# Nanobody design against a bacterial thioredoxin family protein

The target was a bacterial thioredoxin family protein.

Target sequence: MVENEGNSKARESIKSVKVLGLGCSRCKQLENVTRRAIEQLGLDVDFEHVSDPAKISSYGVMSMPALVIDGKVVSYGKVLKTEEVVELLKNLNQ

Starting nanobody, numbered sequentially along the chain: QVQLQESGGGLVQAGGSLRLSCTYSGQISDIAAIGWFRQAPGKERETVATIERDDGFTQYADAVKGRFTISRDNAKDTVYLEMNSLKPEDTAVYYCASELLDYDYVAYGNWGQGTQVTVSS

The predicted pose of the binder on its target:
């Protein structure tokens, strides 16, 4: 018999992670750390760096870069460290 | 609450310049950032430039980099958009809006009424 971790596959898994930014160096930094955090956690998410000004406008965010997880803005106006994004993703991936 | 009012729009020939003003009042200590946005006929409203309150960090859409400058004058509670080398594609209604500290990021905040910029070729 194999003890599978079926309950570790709970429905609360993150599906989408986005970085909003108009293409500045801080935006690229947040993209890099977010990709590293996703890799460290082994998450299977749809990652996108959104740089289209119309799409960014629709989120109502002006302080960029911003981090959006499953449609919710969870950080804005700063570049998080990789470990900070890891913690955010862990806490939300419950 | 924050109130914003735009001014400075007008008709200009391609290659020309305009300076837009956004004067804000009310609970201005709540402002995290101010941004300029534009909406051309038949298009979605898009971010043009933003400036953060605390460190003055600016960001620009690719289409306006090198031509537009956002700046602020804290003594006048005003944010400017200096628009140079204008192109017909810059024709739009320009809006300013505020982002508030700890505010949910649904698209709102206080918006101005908009100011028309028309660039003729």
């Amino acid at each position: 018999m194999v003890e599978n971790e079926g309950n570790s596959k709970a429905r609360e898994s993150i599906k989408s992670v986005k970085v909003l930014g108009l293409g500045c160096s801080r935006c690229k930094q947040l993209e890099n750390v977010t990709r590293r955090a996703i890799e460290q956690l082994g998450l299977d998410v749809d990652f996108e760096h959104v740089s289209d000004p119309a799409k960014i406008s629709s989120y109502g965010v002006m302080s960029m870069p911003a981090l959006v997880i499953d449609g919710k803005v969870v950080s804005y106006g700063k570049v998080l460290k990789t470990e900070e994004v890891v913690e955010l993703l862990k806490n939300l991936n419950q | 609450q924050v109130q914003l009012q735009e001014s400075g729009g007008g008709l200009v020939q391609a290659g020309g310049s305009l300076r837009l003003s956004c004067t804000y009042s009310g609970q201005i200590s709540d402002i995290a950032a101010i941004g300029w946005f534009r909406q051309a006929p038949g298009k979605e409203r898009e971010t043009v430039a933003t400036i953060e309150r605390d460190d003055g960090f600016t960001q620009y859409a690719d289409a306006v980099k090198g031509r537009f400058t956002i700046s602020r004058d804290n003594a006048k509670d005003t944010v400017y958009l200096e628009m140079n080398s204008l192109k017909p594609e810059d024709t739009a209604v320009y809006y300013c809006a505020s982002e508030l500290l700890d505010y949910d990021y649904v698209a709102y905040g206080n918006w101005g009424q908009g100011t028309q910029v028309t660039v003729s070729s």

All structures, and all verdicts on whether a change strengthened, weakened or preserved binding, came from computation rather than measurement.

Mutant 1. A33G removed the methyl group of the nanobody's Ala33, a CDR1 residue that rested against the target's Met62. The swap was predicted to be deleterious. The mutant could not be placed reliably on the target, perhaps because glycine gave up a small hydrophobic contact and loosened the loop. The starting sequence remained the working design.

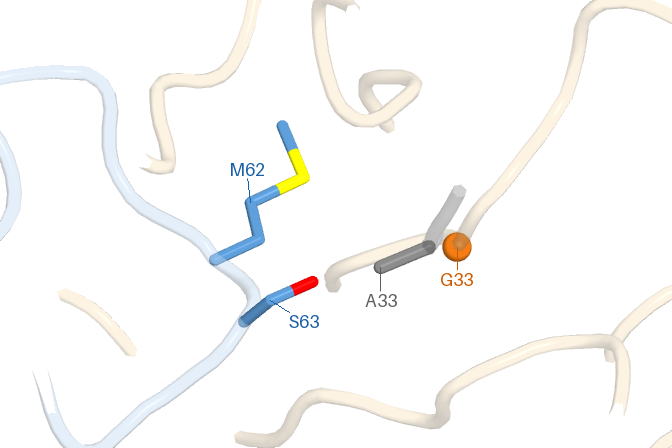
A33G overlaid on the starting pose near target Met62 and Ser63, with the old side chain in gray, the new in orange and target residues in blue. Each close-up shows one of several predicted models, with close polar atoms joined by dashes; the text follows the consensus of the predictions, so the two can differ.

Mutant 2. I34D/E52L changed Ile34 in CDR1, which grazed target Met62, and Glu52 in CDR2, which lay loosely against target Arg26, Ser63, Met64 and Gly77. Predicted affinity was much higher, and this became the working design. Leu52 packed against Ser63, while Asp34 still only brushed Met62. New hydrogen bonds ran from the nanobody's Arg45 and Thr47 to target Ser57, and from its Gln59 to the target's Leu22 backbone. Leucine may have suited this largely uncharged patch better than a poorly paired carboxylate, although the two swaps were not separated here.

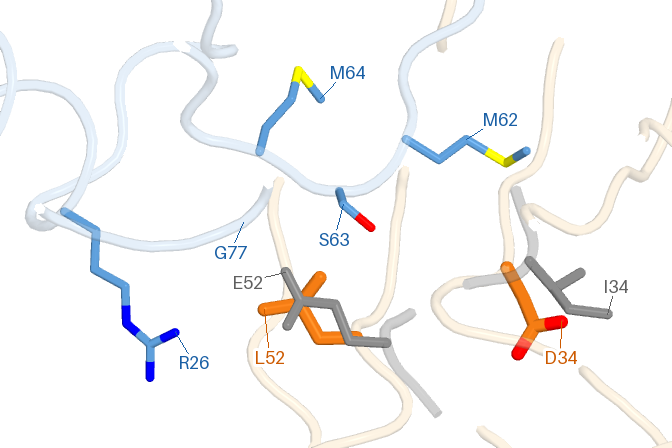
I34D/E52L with target Arg26, Met62, Ser63, Met64 and Gly77.

Mutant 3. A33G was tried in the new background, where Ala33 touched both Met62 and Ser63 of the target. It was expected to reduce affinity and was dropped. The backbone of Gly33 formed a hydrogen bond with Ser63, but the packing was gone. As in mutant 1, the methyl group seemed worth more than anything glycine offered.

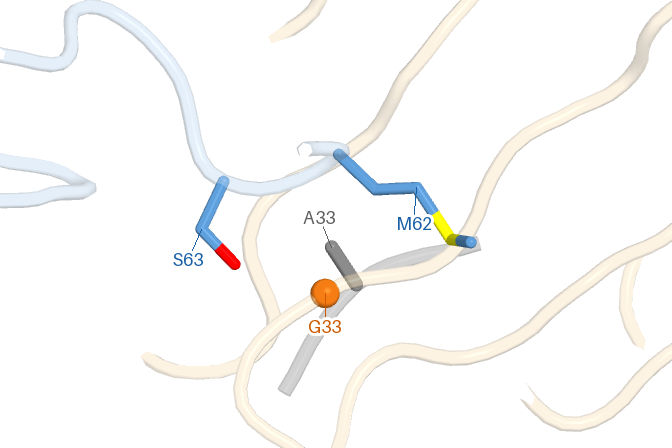
A33G beside target Met62 and Ser63.

Mutant 4. Y108R replaced a CDR3 tyrosine that had no persistent contact with the target. The swap was predicted to be beneficial and was carried into the working design. Arg108 made no lasting contact either, so the interface did not explain the gain.

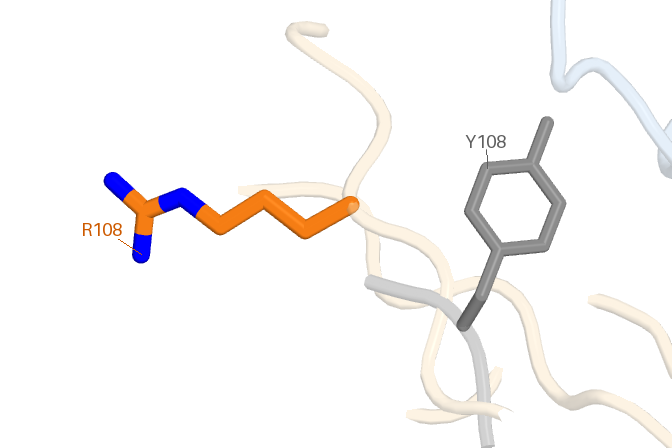
Y108R, with the earlier binder overlaid on the mutant's pose and no target residue close enough to draw.

Mutant 5. Y105F took the hydroxyl off Tyr105 in CDR3, a residue whose backbone hydrogen-bonded to target Tyr76. The change was predicted to be neutral, and the working design kept its tyrosine. Phe105 only skimmed Tyr76, which suggested that neither the hydroxyl nor that backbone bond contributed much.

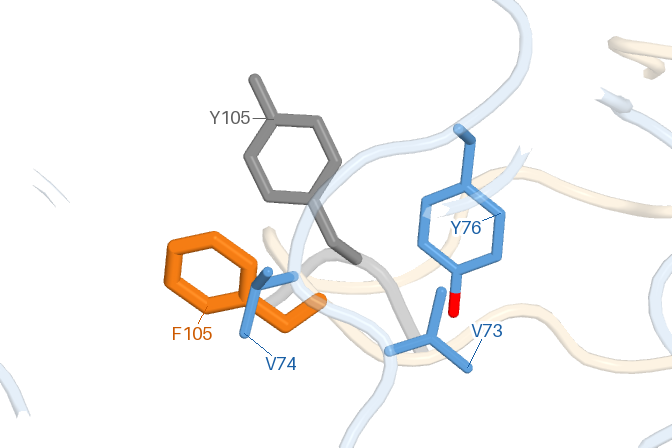
Y105F near target Val73, Val74 and Tyr76.

Mutant 6. E99I put a branched hydrophobic side chain in place of Glu99 in CDR3. The glutamate had packed along target Val61, Met62 and Ser63, hydrogen-bonding to the backbone of the latter two and to the Ser63 side chain. The swap was predicted to be strongly deleterious, and no dependable complex emerged. A carboxylate can accept several hydrogen bonds from a loop's amides and hydroxyl, whereas isoleucine probably left those groups without a partner.

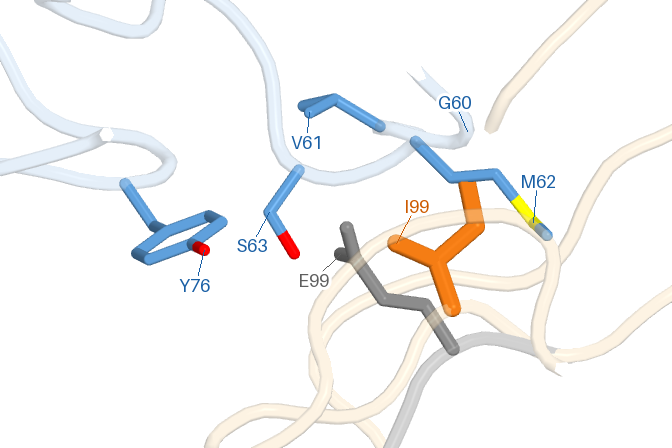
E99I overlaid on the working design's pose, with target Gly60 to Ser63 and Tyr76.

Mutant 7. F57L exchanged the CDR2 ring that lay against target Cys24 and Arg26 for a smaller aliphatic group. Predicted affinity was lower, so Phe57 stayed. Leu57 kept the Arg26 contact but lost Cys24. A broad, flat ring was probably better able to span both residues.

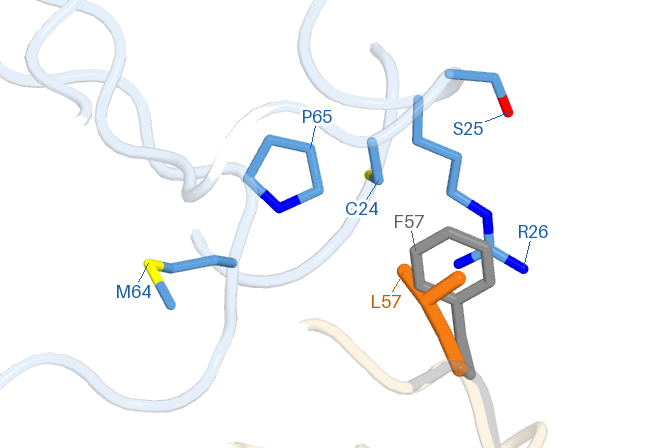
F57L with target Cys24, Ser25, Arg26, Met64 and Pro65.

Mutant 8. D55T/F57L combined the same replacement of the ring on target Cys24 and Arg26 with a swap at Asp55, the CDR2 residue that formed a salt bridge with Arg26. The pair was expected to reduce affinity sharply and was discarded. Thr55 had no stable contact, Leu57 again packed only on Arg26, and the nanobody's Arg45 lost its bond to target Ser57. Because F57L alone had cost less, the additional penalty pointed to D55T and, most likely, the missing charge pair.

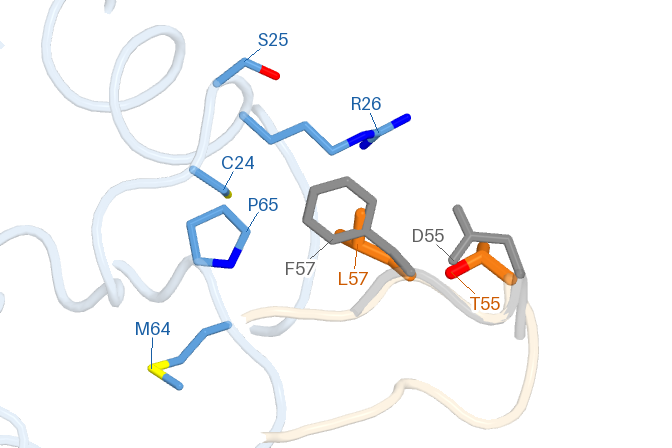
D55T/F57L with target Cys24, Ser25, Arg26, Met64 and Pro65.

Mutant 9. G35L/Y105W enlarged both Gly35 in CDR1, which just reached target Met62, and Tyr105, whose backbone bonded to target Tyr76. This was predicted to be very harmful, and the mutant had no trustworthy binding pose. Leucine might have crowded Met62, or tryptophan might have disturbed CDR3, but neither could be blamed individually.

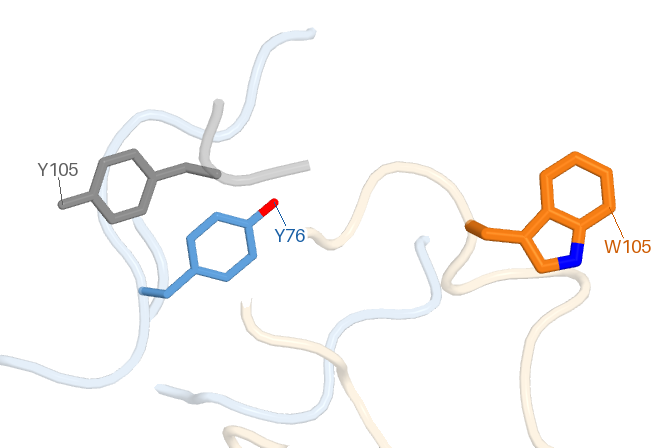
The Y105W swap of G35L/Y105W, overlaid on the working design's pose near target Tyr76.

Mutant 10. Q59R/A107Y altered Gln59 in CDR2 and Ala107 in CDR3. The glutamine had packed against target Leu22, Cys24 and Met64 and hydrogen-bonded to the backbones of Leu22 and Met64, while the alanine touched target Tyr76. Predicted affinity fell steeply, and the position of the nanobody became uncertain. Arginine lacks the amide's ability to both donate and accept hydrogen bonds, and tyrosine needs much more room than alanine. Either could have been responsible.

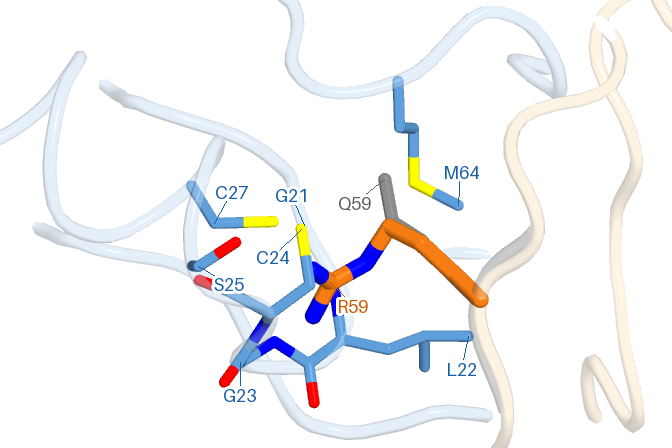
The Q59R swap of Q59R/A107Y, overlaid on the working design's pose with target Gly21 to Ser25, Cys27 and Met64.

Mutant 11. F57Y/A107V added a hydroxyl to the ring lying on target Cys24 and Arg26, and enlarged the alanine that touched target Tyr76. The combination was expected to enhance affinity and became the working design. Tyr57 preserved the ring's packing and added hydrogen bonds to target Ser25 and the Arg26 backbone. Val107 had no consistent contact. The nanobody also lost the bond from Arg45 to target Ser57, along with the packing of Thr47 on target Pro53 and Glu99 on target Val61. The new hydrogen bonds offered a plausible reason for the gain, though neither swap was tested alone.

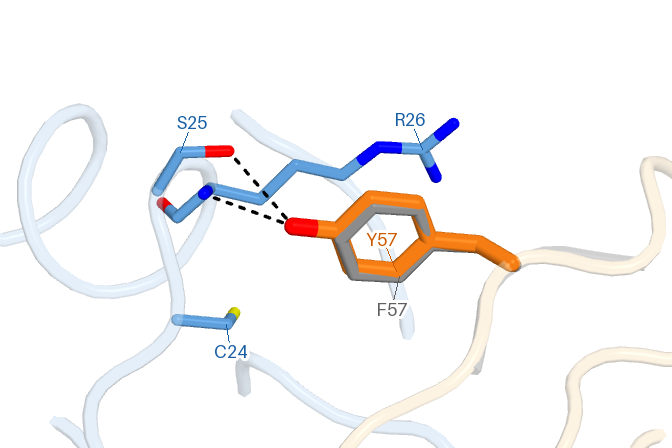
The F57Y swap of F57Y/A107V with target Cys24, Ser25 and Arg26.

Mutant 12. E99L substituted leucine for the glutamate that packed on target Met62 and hydrogen-bonded to the Met62–Ser63 loop. It was predicted to be highly deleterious and yielded no credible docked structure. Leucine is close to glutamate in size, so the likely problem, as with isoleucine, was the absence of hydrogen-bond acceptors.

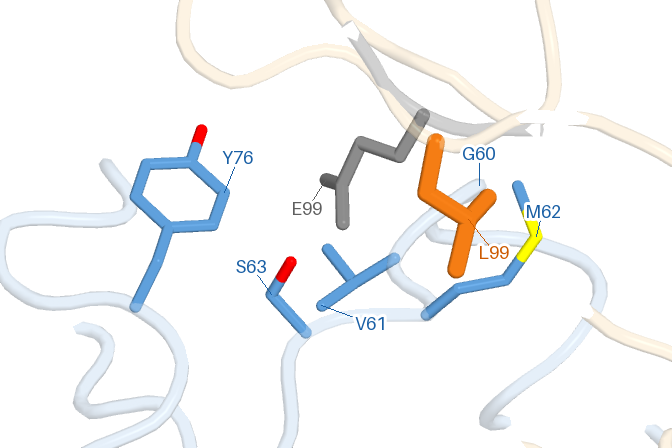
E99L overlaid on the working design's pose, with target Gly60 to Ser63 and Tyr76.

Mutant 13. D34Q/D55N turned two aspartates into neutral amides: Asp34, at the fringe of target Met62, and Asp55, the salt-bridge partner of target Arg26. Predicted affinity was far lower, and both aspartates were retained. Gln34 remained marginal, Asn55 held no steady contact, and Tyr57 lost both hydrogen bonds, although Thr47 regained its packing on target Pro53. Together with mutant 8, this suggested that Asp55 needed its charge, but D34Q may have shared in the loss.

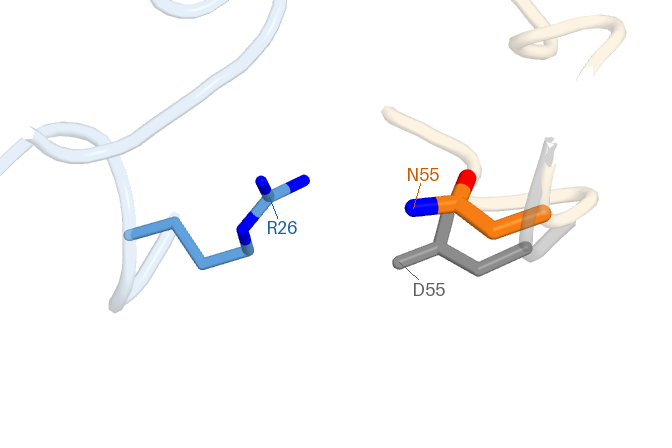
The D55N swap of D34Q/D55N beside target Arg26.

Mutant 14. Y57T placed a short hydroxyl-bearing residue where Tyr57 had packed on target Cys24 and Arg26 and bonded to Ser25 and the Arg26 backbone. The swap was predicted to be severely harmful. Thr57 made only a hydrogen bond to Arg26, and the nanobody's Leu52 came away from target Gly77. Renewed contacts of Arg45 with target Ser57 and Thr47 with target Pro53 did not compensate. A hydroxyl apparently could not do the job without the ring's reach and surface.

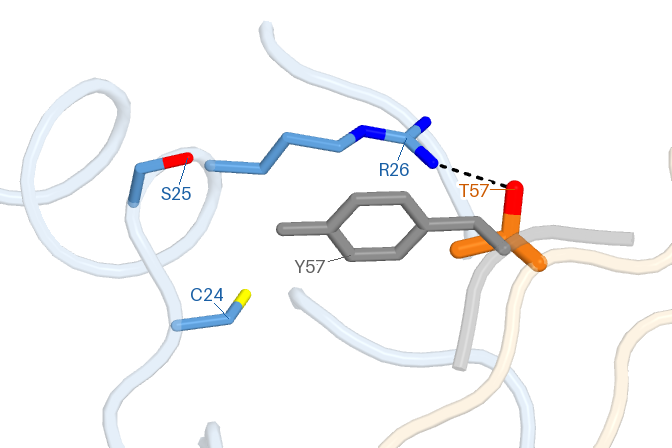
Y57T with target Cys24, Ser25 and Arg26.

Mutant 15. E99V/Y103F changed two CDR3 residues, the glutamate bonded to target Met62 and Ser63 and the tyrosine packed against target Tyr76. A large drop in affinity was predicted, with no convincing pose. The other hydrophobic swaps at position 99 made valine the likelier cause, leaving the effect of Y103F unknown.

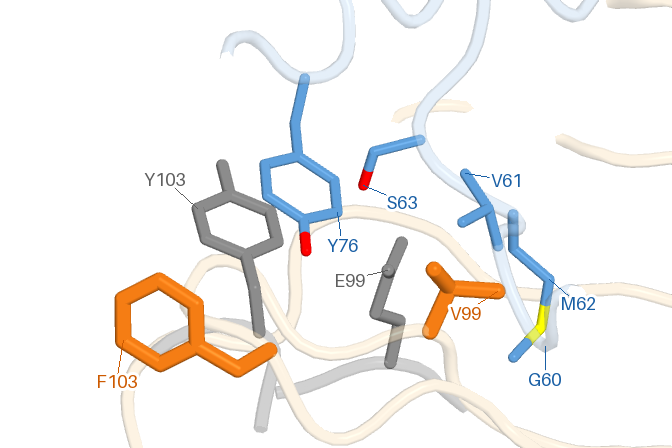
E99V/Y103F overlaid on the working design's pose, with target Gly60 to Ser63 and Tyr76.

Mutant 16. Y57V put a small hydrophobic residue in place of the tyrosine that engaged target Cys24, Ser25 and Arg26. It was expected to reduce affinity greatly. Val57 hardly reached Arg26, and restored packing between Thr47 and target Pro53 did not offset that. Leucine, threonine and valine had each fared worse than the aromatic residue they replaced, consistent with a need for a ring here.

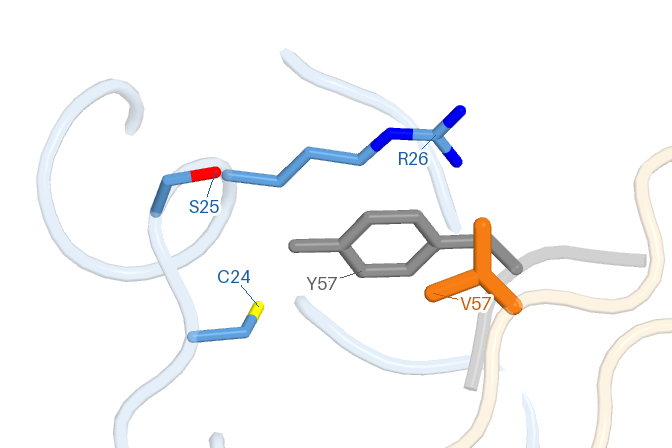
Y57V with target Cys24, Ser25 and Arg26.

Mutant 17. D34I restored the original isoleucine at a position where Asp34 made only glancing contact with target Met62. The reversion was predicted to be deleterious, so Asp34 stayed. Ile34 was equally peripheral. The nanobody's Glu99 regained its packing on target Val61, while its Thr50 lost target Met64. Aspartate was thus favored in this background, possibly through an effect on loop shape, since its own contacts gave no explanation.

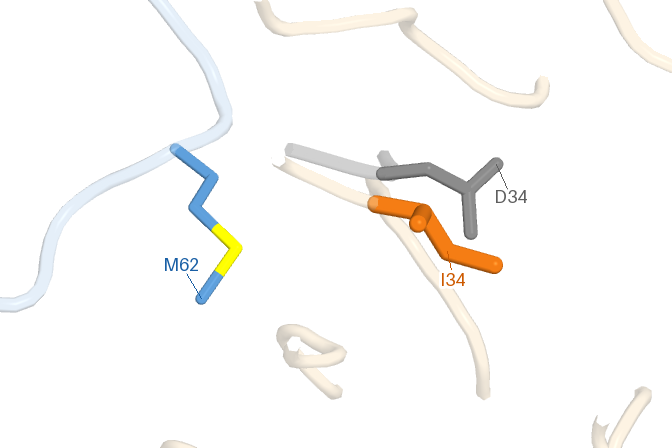
D34I beside target Met62.

Mutant 18. G35V/E99L added a side chain to Gly35, at the edge of target Met62, and replaced the glutamate bonded to Met62 and Ser63. Predicted affinity was much lower, and no reliable complex was obtained. E99L had done the same alone, so the result said little about Val35.

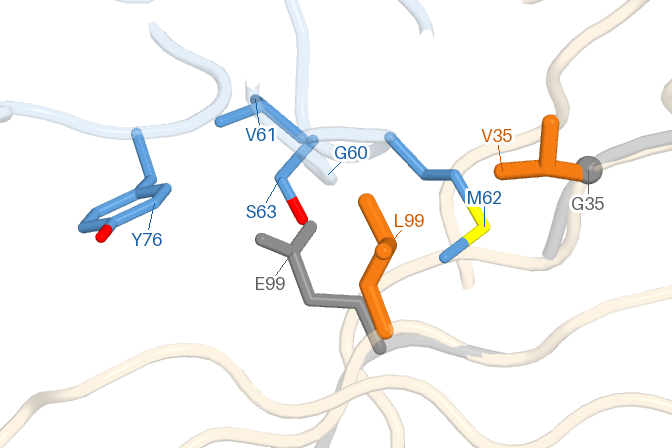
G35V/E99L overlaid on the working design's pose, with target Gly60 to Ser63 and Tyr76.

The best design overall was mutant 11, which carried I34D/E52L/F57Y/A107V/Y108R. Its interface was modelled with confidence, and its predicted affinity was far higher than that of the starting nanobody.

Final sequence: QVQLQESGGGLVQAGGSLRLSCTYSGQISDIAADGWFRQAPGKERETVATILRDDGYTQYADAVKGRFTISRDNAKDTVYLEMNSLKPEDTAVYYCASELLDYDYVVRGNWGQGTQVTVSS

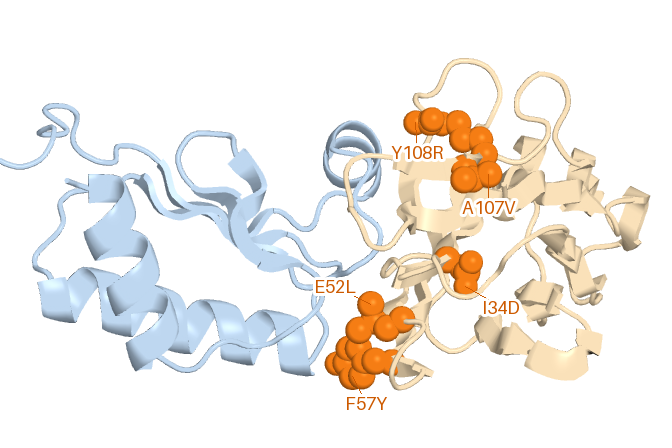
The whole final complex, with the target in pale blue, the nanobody in pale orange and the side chains that differ from the start as orange spheres.

Overall, the predictions favored a binder that surrounded the target's Met62 with mostly nonpolar groups and satisfied the polar backbone of that loop. The nanobody's Ala33, Phe37, Thr50, Ala97 and Val106 packed on Met62, Leu52 covered target Ser63 and Gly77, and Glu99 supplied the hydrogen-bond acceptors for Met62 and Ser63. At the target's Cys24–Arg26 segment, the preferred arrangement was an aromatic ring at binder position 57, tyrosine in the best design, and a negative charge at 55. Beside them, the amide of Gln59 bridged the target's Leu22 and Met64 backbones. Framework residues Glu46, Thr47 and Ala61, which were never varied, held the target helix around Pro53, and Tyr103 lay against target Tyr76. Asp34 and Arg108 were also favored, for reasons the contacts did not reveal.

The predictions argued against hydrophobic residues at binder position 99, nonaromatic residues at 57, glycine at 33 and loss of the charge at 55. Larger residues at 35 and arginine at 59 appeared only in unfavorable double mutants, so the case against them was weaker.